Target, a DUF1488 domain-containing protein from Burkholderiaceae: MQIMFPNEAPEYSGPDLTLAFPAMIDGERVECTITAAALEDHFGAASPRAEDMLNAFDHHRDRIEACARRLLSETRAQCLVLRSGYVRFVQAHGNAS
Starting antibody Fv, heavy chain (HC) and light chain (LC), numbered sequentially along each chain: VH: QVQLQESGAEVMKPGASVKISCKATGYTSTSQNLEWMKQRPGGGLEYIGEINLRSGAAYYNEKFKGKATFTADTSSNTAYMQLSSLTSEDSAVYYCAREYGDNRYWGQGTTLTVSS VL: DIELTQSPATLSVTPGDSVSLSCRASQSVGIVLHWYQQKSHEPPRLLIKYVSTSLSGIPSRFSGSGSGTDFTLSINSVETEDFGMYFCGQELQSPITFGGGTKLEIK

Co-folded model of the target and the binder:
């Protein structure tokens, strides 16, 4: 399984309180999302406002993608949501960067 | 540390609205998201949505859009859920909950009975 | 929405018995599945997170296993304090969803 993250701007969703960003798994596109709560708890977002979420994502994209890579390798899902609890779980179990 | 205290039981007539409160104590990190859950008799749990207590930003499960409305009072660290146009299907125990650290903490529950 | 189906609906046992509770997902949730215990007239409490990671203070007789779509909560040598409802829940995808529960009751 080859996982790659295109360097595309993430897409904000106010109704979902998420940012969406793409991954490619063996050449197929998969949607990853990260919640506002995860960005606030772990990546420095000051609020769930779009500007704050986008700034946090931009400053920590490598770390966010590392969490997504691990989740994608475990789930084989076509889409996923990175929540604060999963980011914390990865950090506690010794595989976080 | 984290404690969630909900308002008391409610008995309501069909067509009315009700407002349930959840006061959070034992503050956590920057995110202050508080979740709302519904539990019908027989045990089925449903996620209604969540609200950020600091900003008031809210996410709703599509199933509950138009039924539930979240508000927050940042000064008292209290979340509110209003349920509108009540029917017997709204009779349930309603929980607030919050993820903090490795745990999810739950309020004691608010029993809502809607009867004609 | 991802549907979680728990079986059996009710499990009647004698203290000391070992039991397994099943949770089956309508599509893969990977390891993003949690188990909750709810005693009568109490809120749920988180018992096991991410399939197999017990919370602090949870007795070692509780263990979880599975991945993808099939998950099991095992209780080795049930004690009287263990009777109640058990729910699985997933949060890989929105909205968060729960199983219908298994009632563990005294025989």

Every structure and every change in binding described here is computed, read from modelled complexes and how favorable their interfaces look; none of it is measured.

The first mutant carries LC Y50->E, with the starting design as the baseline. LC Y50 sits in CDR-L2, where its side chain H-bonds to the backbone of target G85 and Y86 and its ring packs against G85, Y86 and F89. Predicted affinity decreases sharply, and the baseline stands. The model settles on no reliable placement for the mutant, so its contacts cannot be read. A likely reason is the loss of the tyrosine ring, which offers both an aromatic face and a polar group to this patch.

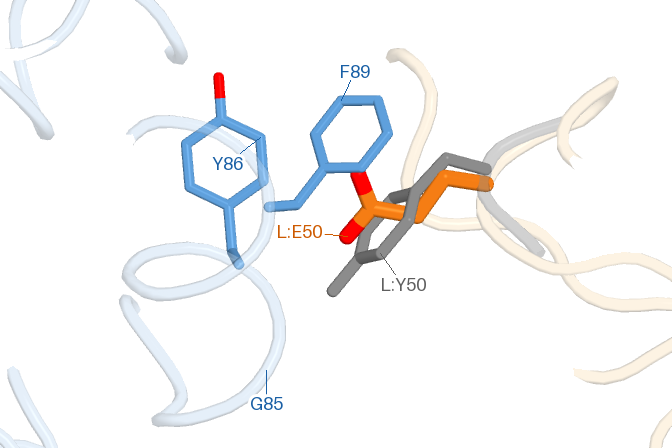
LC Y50->E laid onto the earlier design's pose, with the old side chain in gray, the new one in orange and target residues G85, Y86 and F89 in blue. Throughout, dashed lines are the polar contacts of just the one model drawn; some don't hold up in repeat predictions, and the text doesn't count them.

At the same position, LC Y50->H replaces the tyrosine with a smaller, still aromatic ring. The baseline contacts are those just described: H-bonds to the backbone of target G85 and Y86, and packing on G85, Y86 and F89. This mutant ranks lower than the baseline, which is kept. LC H50 still packs on target Y86 and F89, but both H-bonds and the G85 contact are gone. Nearby, LC I31 gains packing on Y86 while LC L92 loses its contact with L80. The smaller ring probably keeps part of the tyrosine's packing without replacing its H-bonds.

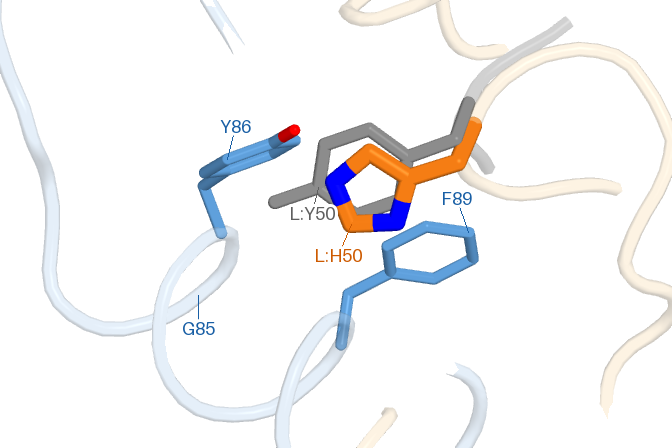
LC Y50->H beside target residues G85, Y86 and F89.

The next edit is LC S28->D in CDR-L1. In the baseline, LC S28 lies at the edge of the interface and does little more than graze target T75. Predicted affinity increases by a large margin, and this mutant becomes the new baseline. LC D28 packs on target T75 and R76, and its side chain H-bonds to the backbone of R76. Two contacts disappear elsewhere: HC S31 with target A37, and LC L92 with T75. The gain plausibly reflects a polar, negatively charged side chain placed next to an arginine, where serine offers little.

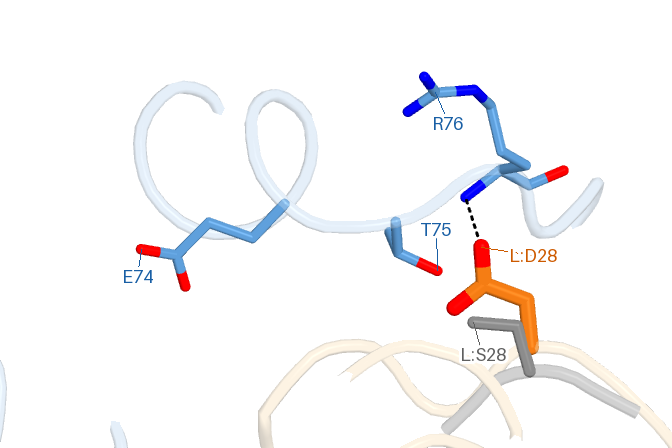
LC S28->D beside target residues E74, T75 and R76.

HC T30->K changes a CDR-H1 residue that has no lasting contact with the target in the baseline. The closest part of the target surface is acidic, with E40 and D41. Predicted affinity stays about level, so the edit is not carried forward. The backbone of HC K30 now H-bonds to target D41, and the neighboring HC S31 gains packing on A37 and E40 along with an H-bond to D41. These added contacts do not explain why the ranking fails to move.

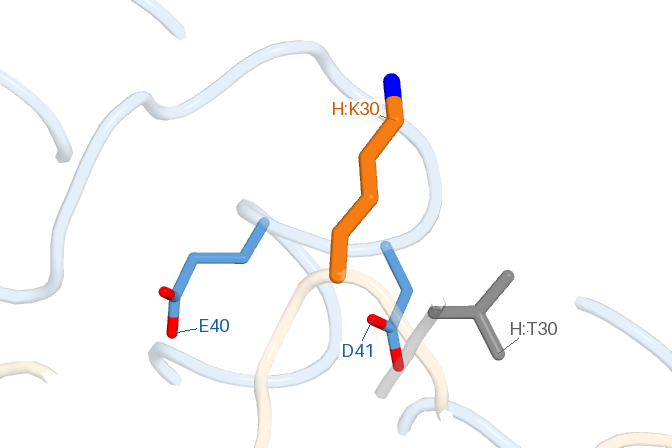
HC T30->K beside target residues E40 and D41.

HC N52->M falls in CDR-H2. The asparagine makes one contact in the baseline, a side-chain H-bond to target E40, and it lies close to a small nonpolar surface formed by A36, A37 and P48. The mutant ranks higher and becomes the baseline. HC M52 gives up the H-bond but packs on target A36, A37, E40 and P48, and HC N33 also comes to rest on A37. The likely reason is that a long, flexible, nonpolar side chain covers the alanines and proline better than a short polar one.

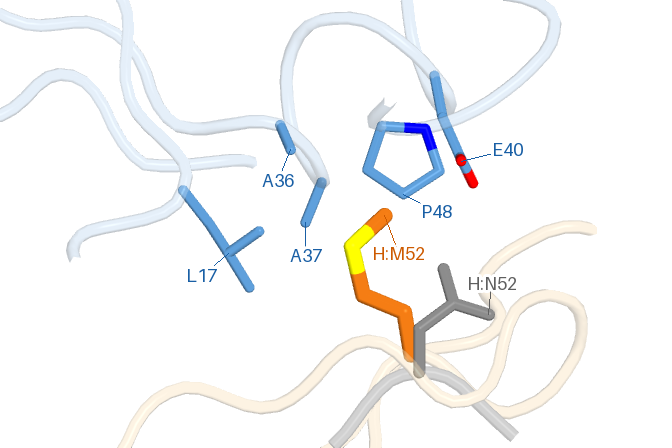
HC N52->M beside target residues L17, A36, A37, E40 and P48.

Also in CDR-H2, HC S55->I swaps a small polar residue for a larger, branched, nonpolar one. HC S55 packs on target P48 in the baseline. Predicted affinity decreases, and the baseline is unchanged. HC I55 still packs on P48, but HC N33 loses its contact with target A37 and HC A57 loses its own contact with P48. The bulkier side chain may be crowding its neighbors, so that it takes over surface they already cover.

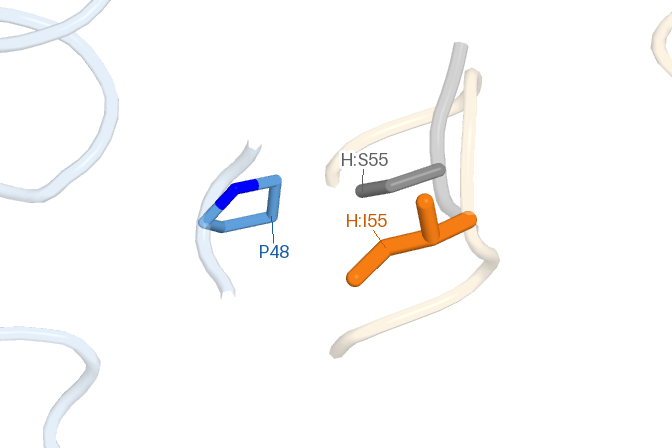
HC S55->I beside target residue P48.

HC T30->K returns, this time in a baseline that carries HC M52. Here HC T30 has only a marginal contact with target D41. This mutant ranks higher, and it becomes the baseline. HC K30 packs on target E40, its backbone H-bonds to D41, and its side chain H-bonds to the backbone of A45. HC S29 gains packing and an H-bond at D41, and HC S31 regains A37, while HC M52 loses its contact with E40. A positive charge beside two acids is a reasonable explanation, but it does not say why the same edit is neutral without HC M52. The benefit appears to depend on context.

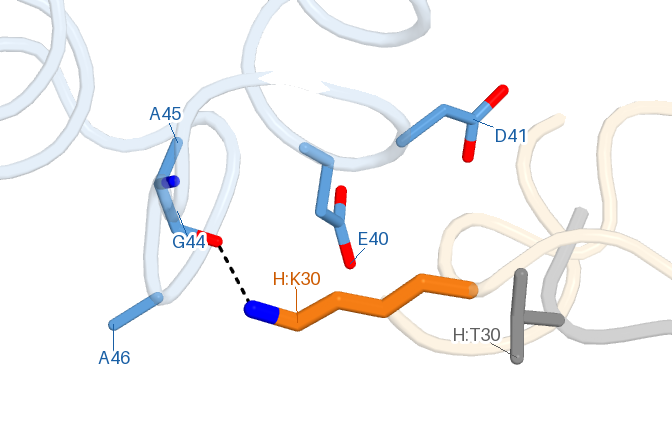
HC T30->K beside target residues E40, D41, G44, A45 and A46.

LC I96->L is a conservative edit in CDR-L3, exchanging one nonpolar side chain for another of the same size. LC I96 packs on target R83 in the baseline. Predicted affinity is essentially unchanged, and the baseline remains. LC L96 packs on R83 as before. Around it, HC E99 loses its H-bond to the backbone of target G85, LC E91 loses packing on R83, and HC R104 moves close to R83, placing two positive charges near each other. The near-equal size and greasiness of the two residues probably account for the flat result.

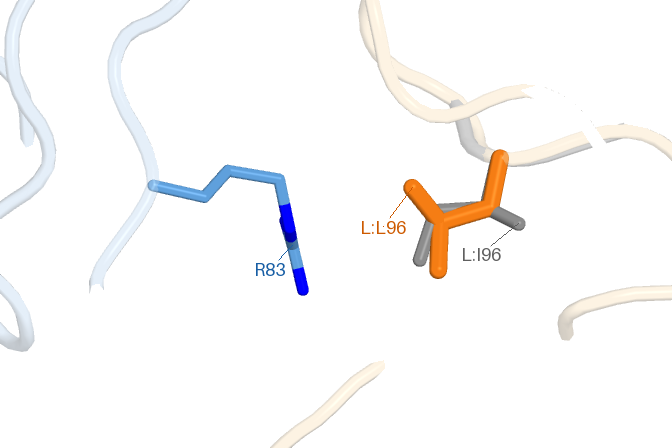
LC I96->L beside target residue R83.

LC L92->I is a similar exchange, also in CDR-L3. LC L92 packs on target L71 and L80, and its backbone pairs with the backbone of V81 through an H-bond. The mutant ranks level with the baseline, which is retained. LC I92 keeps all of these contacts and adds packing on target T75. Either nonpolar side chain seems to suit this greasy pocket, and the backbone H-bond does not depend on which one is present.

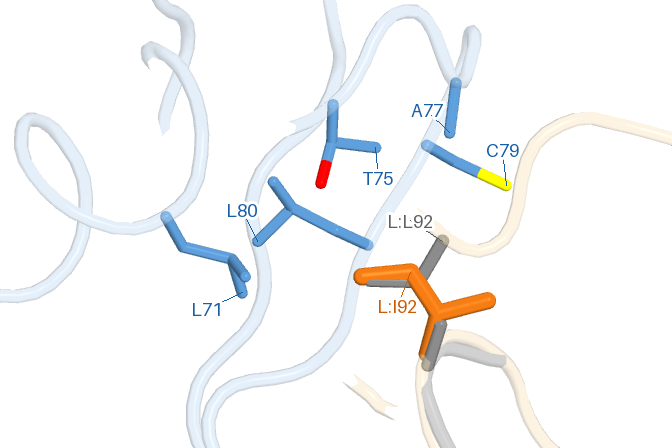
LC L92->I beside target residues L71, T75, A77, C79 and L80.

HC E99->Y alters CDR-H3. In the baseline, HC E99 forms a salt bridge with target R88, H-bonds through its side chain to the backbone of G85, and packs on G85. Predicted affinity decreases, and the baseline holds. HC Y99 keeps only the packing on G85. HC D102 picks up a salt bridge with R88 and LC S94 H-bonds to R83, but HC E35 and LC E91 both lose salt bridges with R83, and LC K49 loses packing on F89. Removing a negative charge from a surface that carries two arginines is the likely cost.

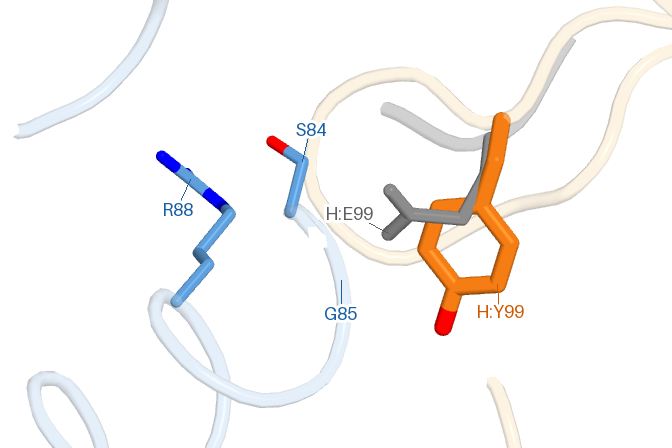
HC E99->Y beside target residues S84, G85 and R88.

LC Y50->K places a long, positively charged side chain in CDR-L2. In this baseline, LC Y50 H-bonds to the backbone of target G85 and Y86 and packs on Y86 and F89. The mutant ranks far lower, and the baseline is kept. No trustworthy placement emerges from the model, so there are no new contacts to interpret. As with the other replacements at this position, the tyrosine's combination of aromatic ring and polar group is lost, which is probably what hurts.

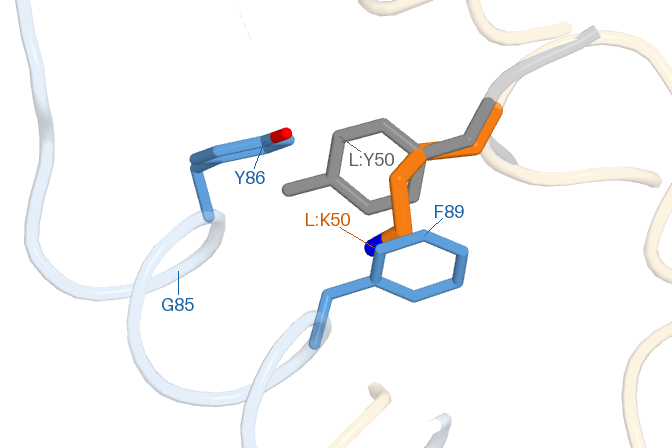
LC Y50->K laid onto the earlier design's pose, beside target residues G85, Y86 and F89.

HC S55->W puts a large aromatic residue in CDR-H2, where HC S55 packs on target P48. Predicted affinity does not shift appreciably, so the baseline stays. HC W55 makes more contacts than the serine, with an H-bond to target E40 and packing on E40, S47 and P48. In exchange, HC S29 loses its packing and H-bond at D41, and HC K30 loses its H-bond to the backbone of A45. The new contacts may simply be offset by those given up in CDR-H1.

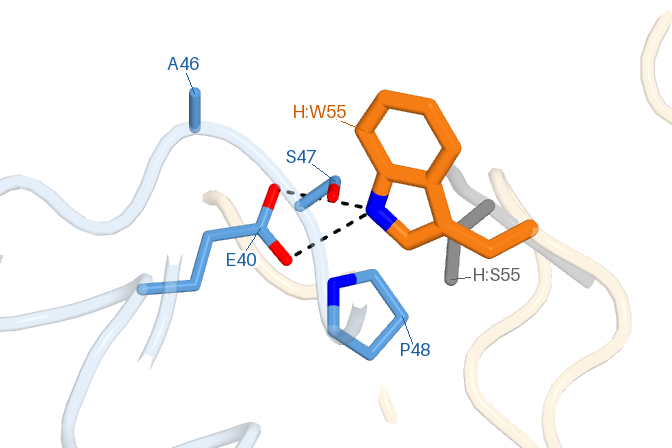
HC S55->W beside target residues E40, A46, S47 and P48.

HC E99->D shortens the acid in CDR-H3 while keeping its charge. HC E99 again starts with a salt bridge to target R88, a side-chain H-bond to the backbone of G85, and packing on G85. The mutant and the baseline rank about equally, and the baseline is unchanged. HC D99 preserves the salt bridge but loses both G85 contacts. The backbone of HC G101 gains an H-bond to R88, and HC R104 approaches the like-charged R83. Retaining the negative charge near R88 is probably what keeps this edit neutral.

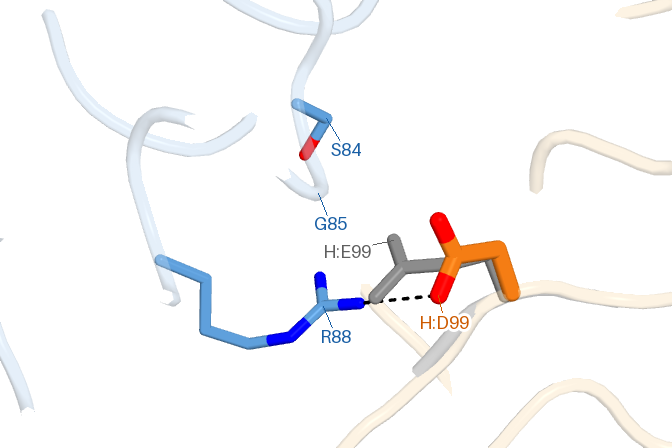
HC E99->D beside target residues S84, G85 and R88.

HC S31->K adds a long, positively charged side chain to CDR-H1. HC S31 packs on target A37 and E40 and H-bonds to D41 through both its backbone and its side chain. Predicted affinity decreases, and the edit is dropped. HC K31 retains only slight contact with E40 and D41. HC M52 gains packing on E40, but HC S29 loses its contacts with D41 and HC K30 its packing on E40. Although lysine's charge should suit these acids, its size probably does not suit a spot that the small serine fills closely.

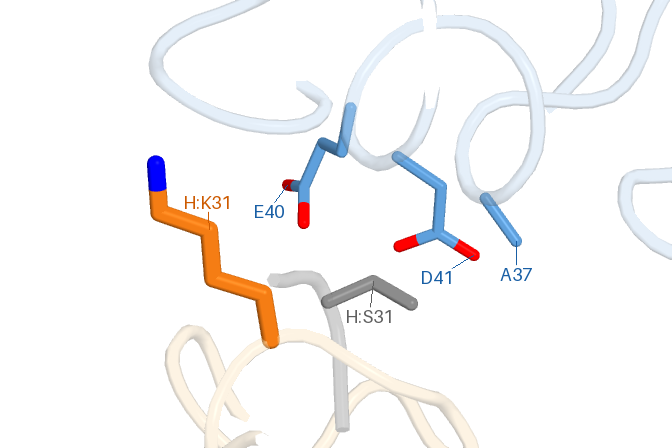
HC S31->K beside target residues A37, E40 and D41.

LC Y50->L gives CDR-L2 a nonpolar side chain with no ring and no polar group. LC Y50 contributes H-bonds to the backbone of target G85 and Y86 and packing on Y86 and F89. Predicted affinity drops steeply, leaving the baseline in place. LC L50 still packs on Y86 and F89, but the H-bonds are absent. HC G101 gains a backbone H-bond to R88 and LC S94 an H-bond to R83, while HC S29 and HC K30 lose their contacts with D41 or part of them. Nonpolar packing alone apparently cannot stand in for tyrosine.

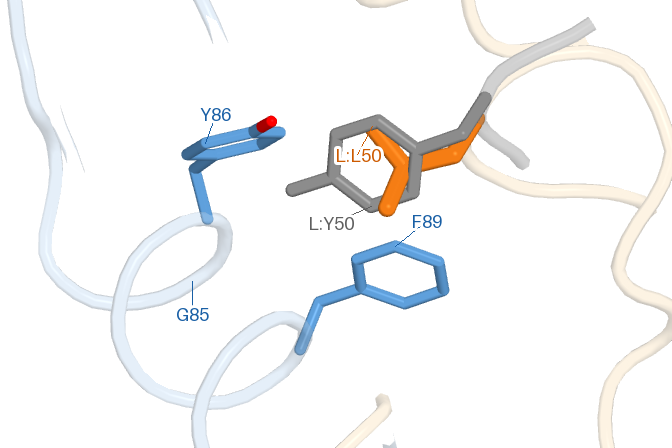
LC Y50->L beside target residues G85, Y86 and F89.

HC S29->G removes a side chain from CDR-H1. HC S29 H-bonds to target D41 and packs on it in the baseline. The mutant shows no clear change in predicted affinity, and the baseline is retained. HC G29 has only a trace of contact with D41. Elsewhere, HC Y100 gains packing on R88 and LC K49 loses packing on F89. The serine's contact may be dispensable because HC K30 and HC S31 also engage D41.

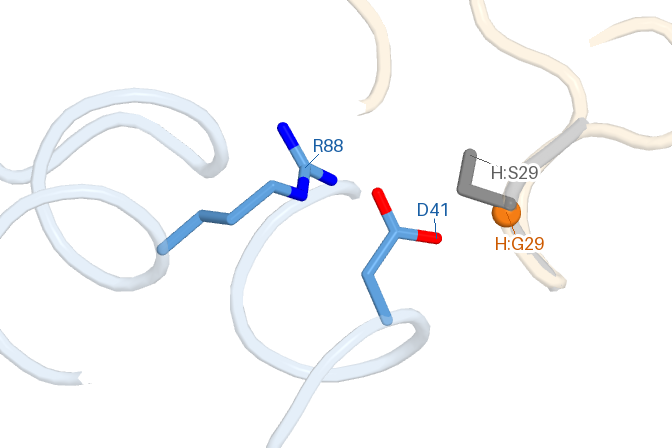
HC S29->G beside target residues D41 and R88.

LC S94->N enlarges a polar residue in CDR-L3. LC S94 lies near target V81 and R83 but has little contact with either. Predicted affinity holds steady, and the baseline is not replaced. LC N94 forms an H-bond to R83. That contact adds no visible benefit, perhaps because R83 is already engaged by acidic binder residues.

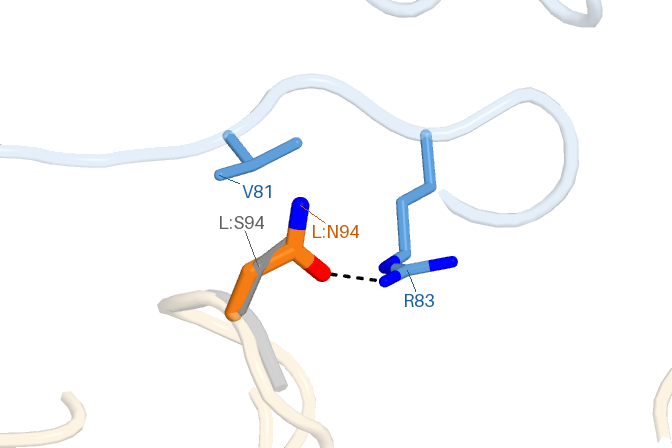
LC S94->N beside target residues V81 and R83.

The best design overall is therefore the baseline carrying LC S28->D, HC N52->M and HC T30->K. It ranks far higher than the starting design in predicted affinity, and its modelled interface is confident.

Best design, HC and LC: VH: QVQLQESGAEVMKPGASVKISCKATGYTSKSQNLEWMKQRPGGGLEYIGEIMLRSGAAYYNEKFKGKATFTADTSSNTAYMQLSSLTSEDSAVYYCAREYGDNRYWGQGTTLTVSS VL: DIELTQSPATLSVTPGDSVSLSCRASQDVGIVLHWYQQKSHEPPRLLIKYVSTSLSGIPSRFSGSGSGTDFTLSINSVETEDFGMYFCGQELQSPITFGGGTKLEIK

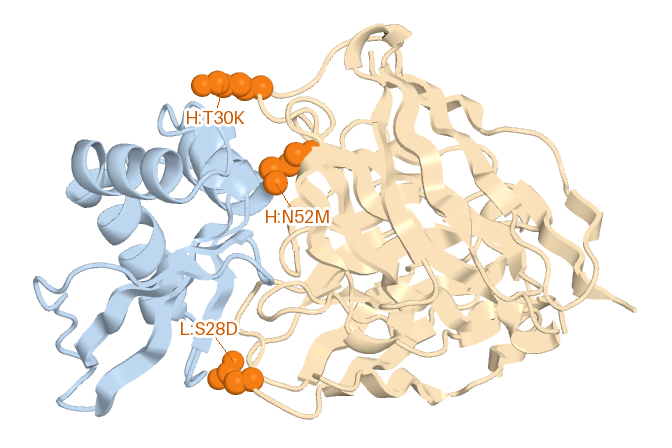
The whole final complex, with the target in pale blue, the binder in pale orange and the side chains that differ from the start as orange spheres.

The predictions favor a binder that matches three kinds of surface on this target. Around target G85, Y86 and F89, they favor tyrosine at LC 50. Glutamate, lysine, leucine and histidine all rank lower there, histidine less severely than the others, so both the aromatic ring and the H-bonds to the target backbone appear to matter.

Around the target arginines, they favor acids. At HC 99 glutamate and aspartate rank alike while tyrosine ranks lower, and in the final model HC E35, HC E50 and LC E91 all form salt bridges with R83. Aspartate at LC 28, beside R76, brings a large predicted gain, though no other replacement there has been examined.

Along target A36, A37, E40, D41 and P48, the predictions favor methionine at HC 52 for nonpolar cover and lysine at HC 30 near the acids. The lysine helps only once the methionine is present, so its value should not be assumed in other designs. Position matters as much as charge: HC 31 favors the small serine over lysine. At HC 55 serine is sufficient, since isoleucine ranks lower and tryptophan brings no gain.

Some positions tolerate change. LC 92 and LC 96 accept either leucine or isoleucine, and HC 29 and LC 94 are insensitive to the single edits made there. What the predictions advise against is replacing LC Y50, removing the acid at HC 99, or adding bulk where a small residue already fits. An extra contact in the model is not by itself a sign of better predicted binding.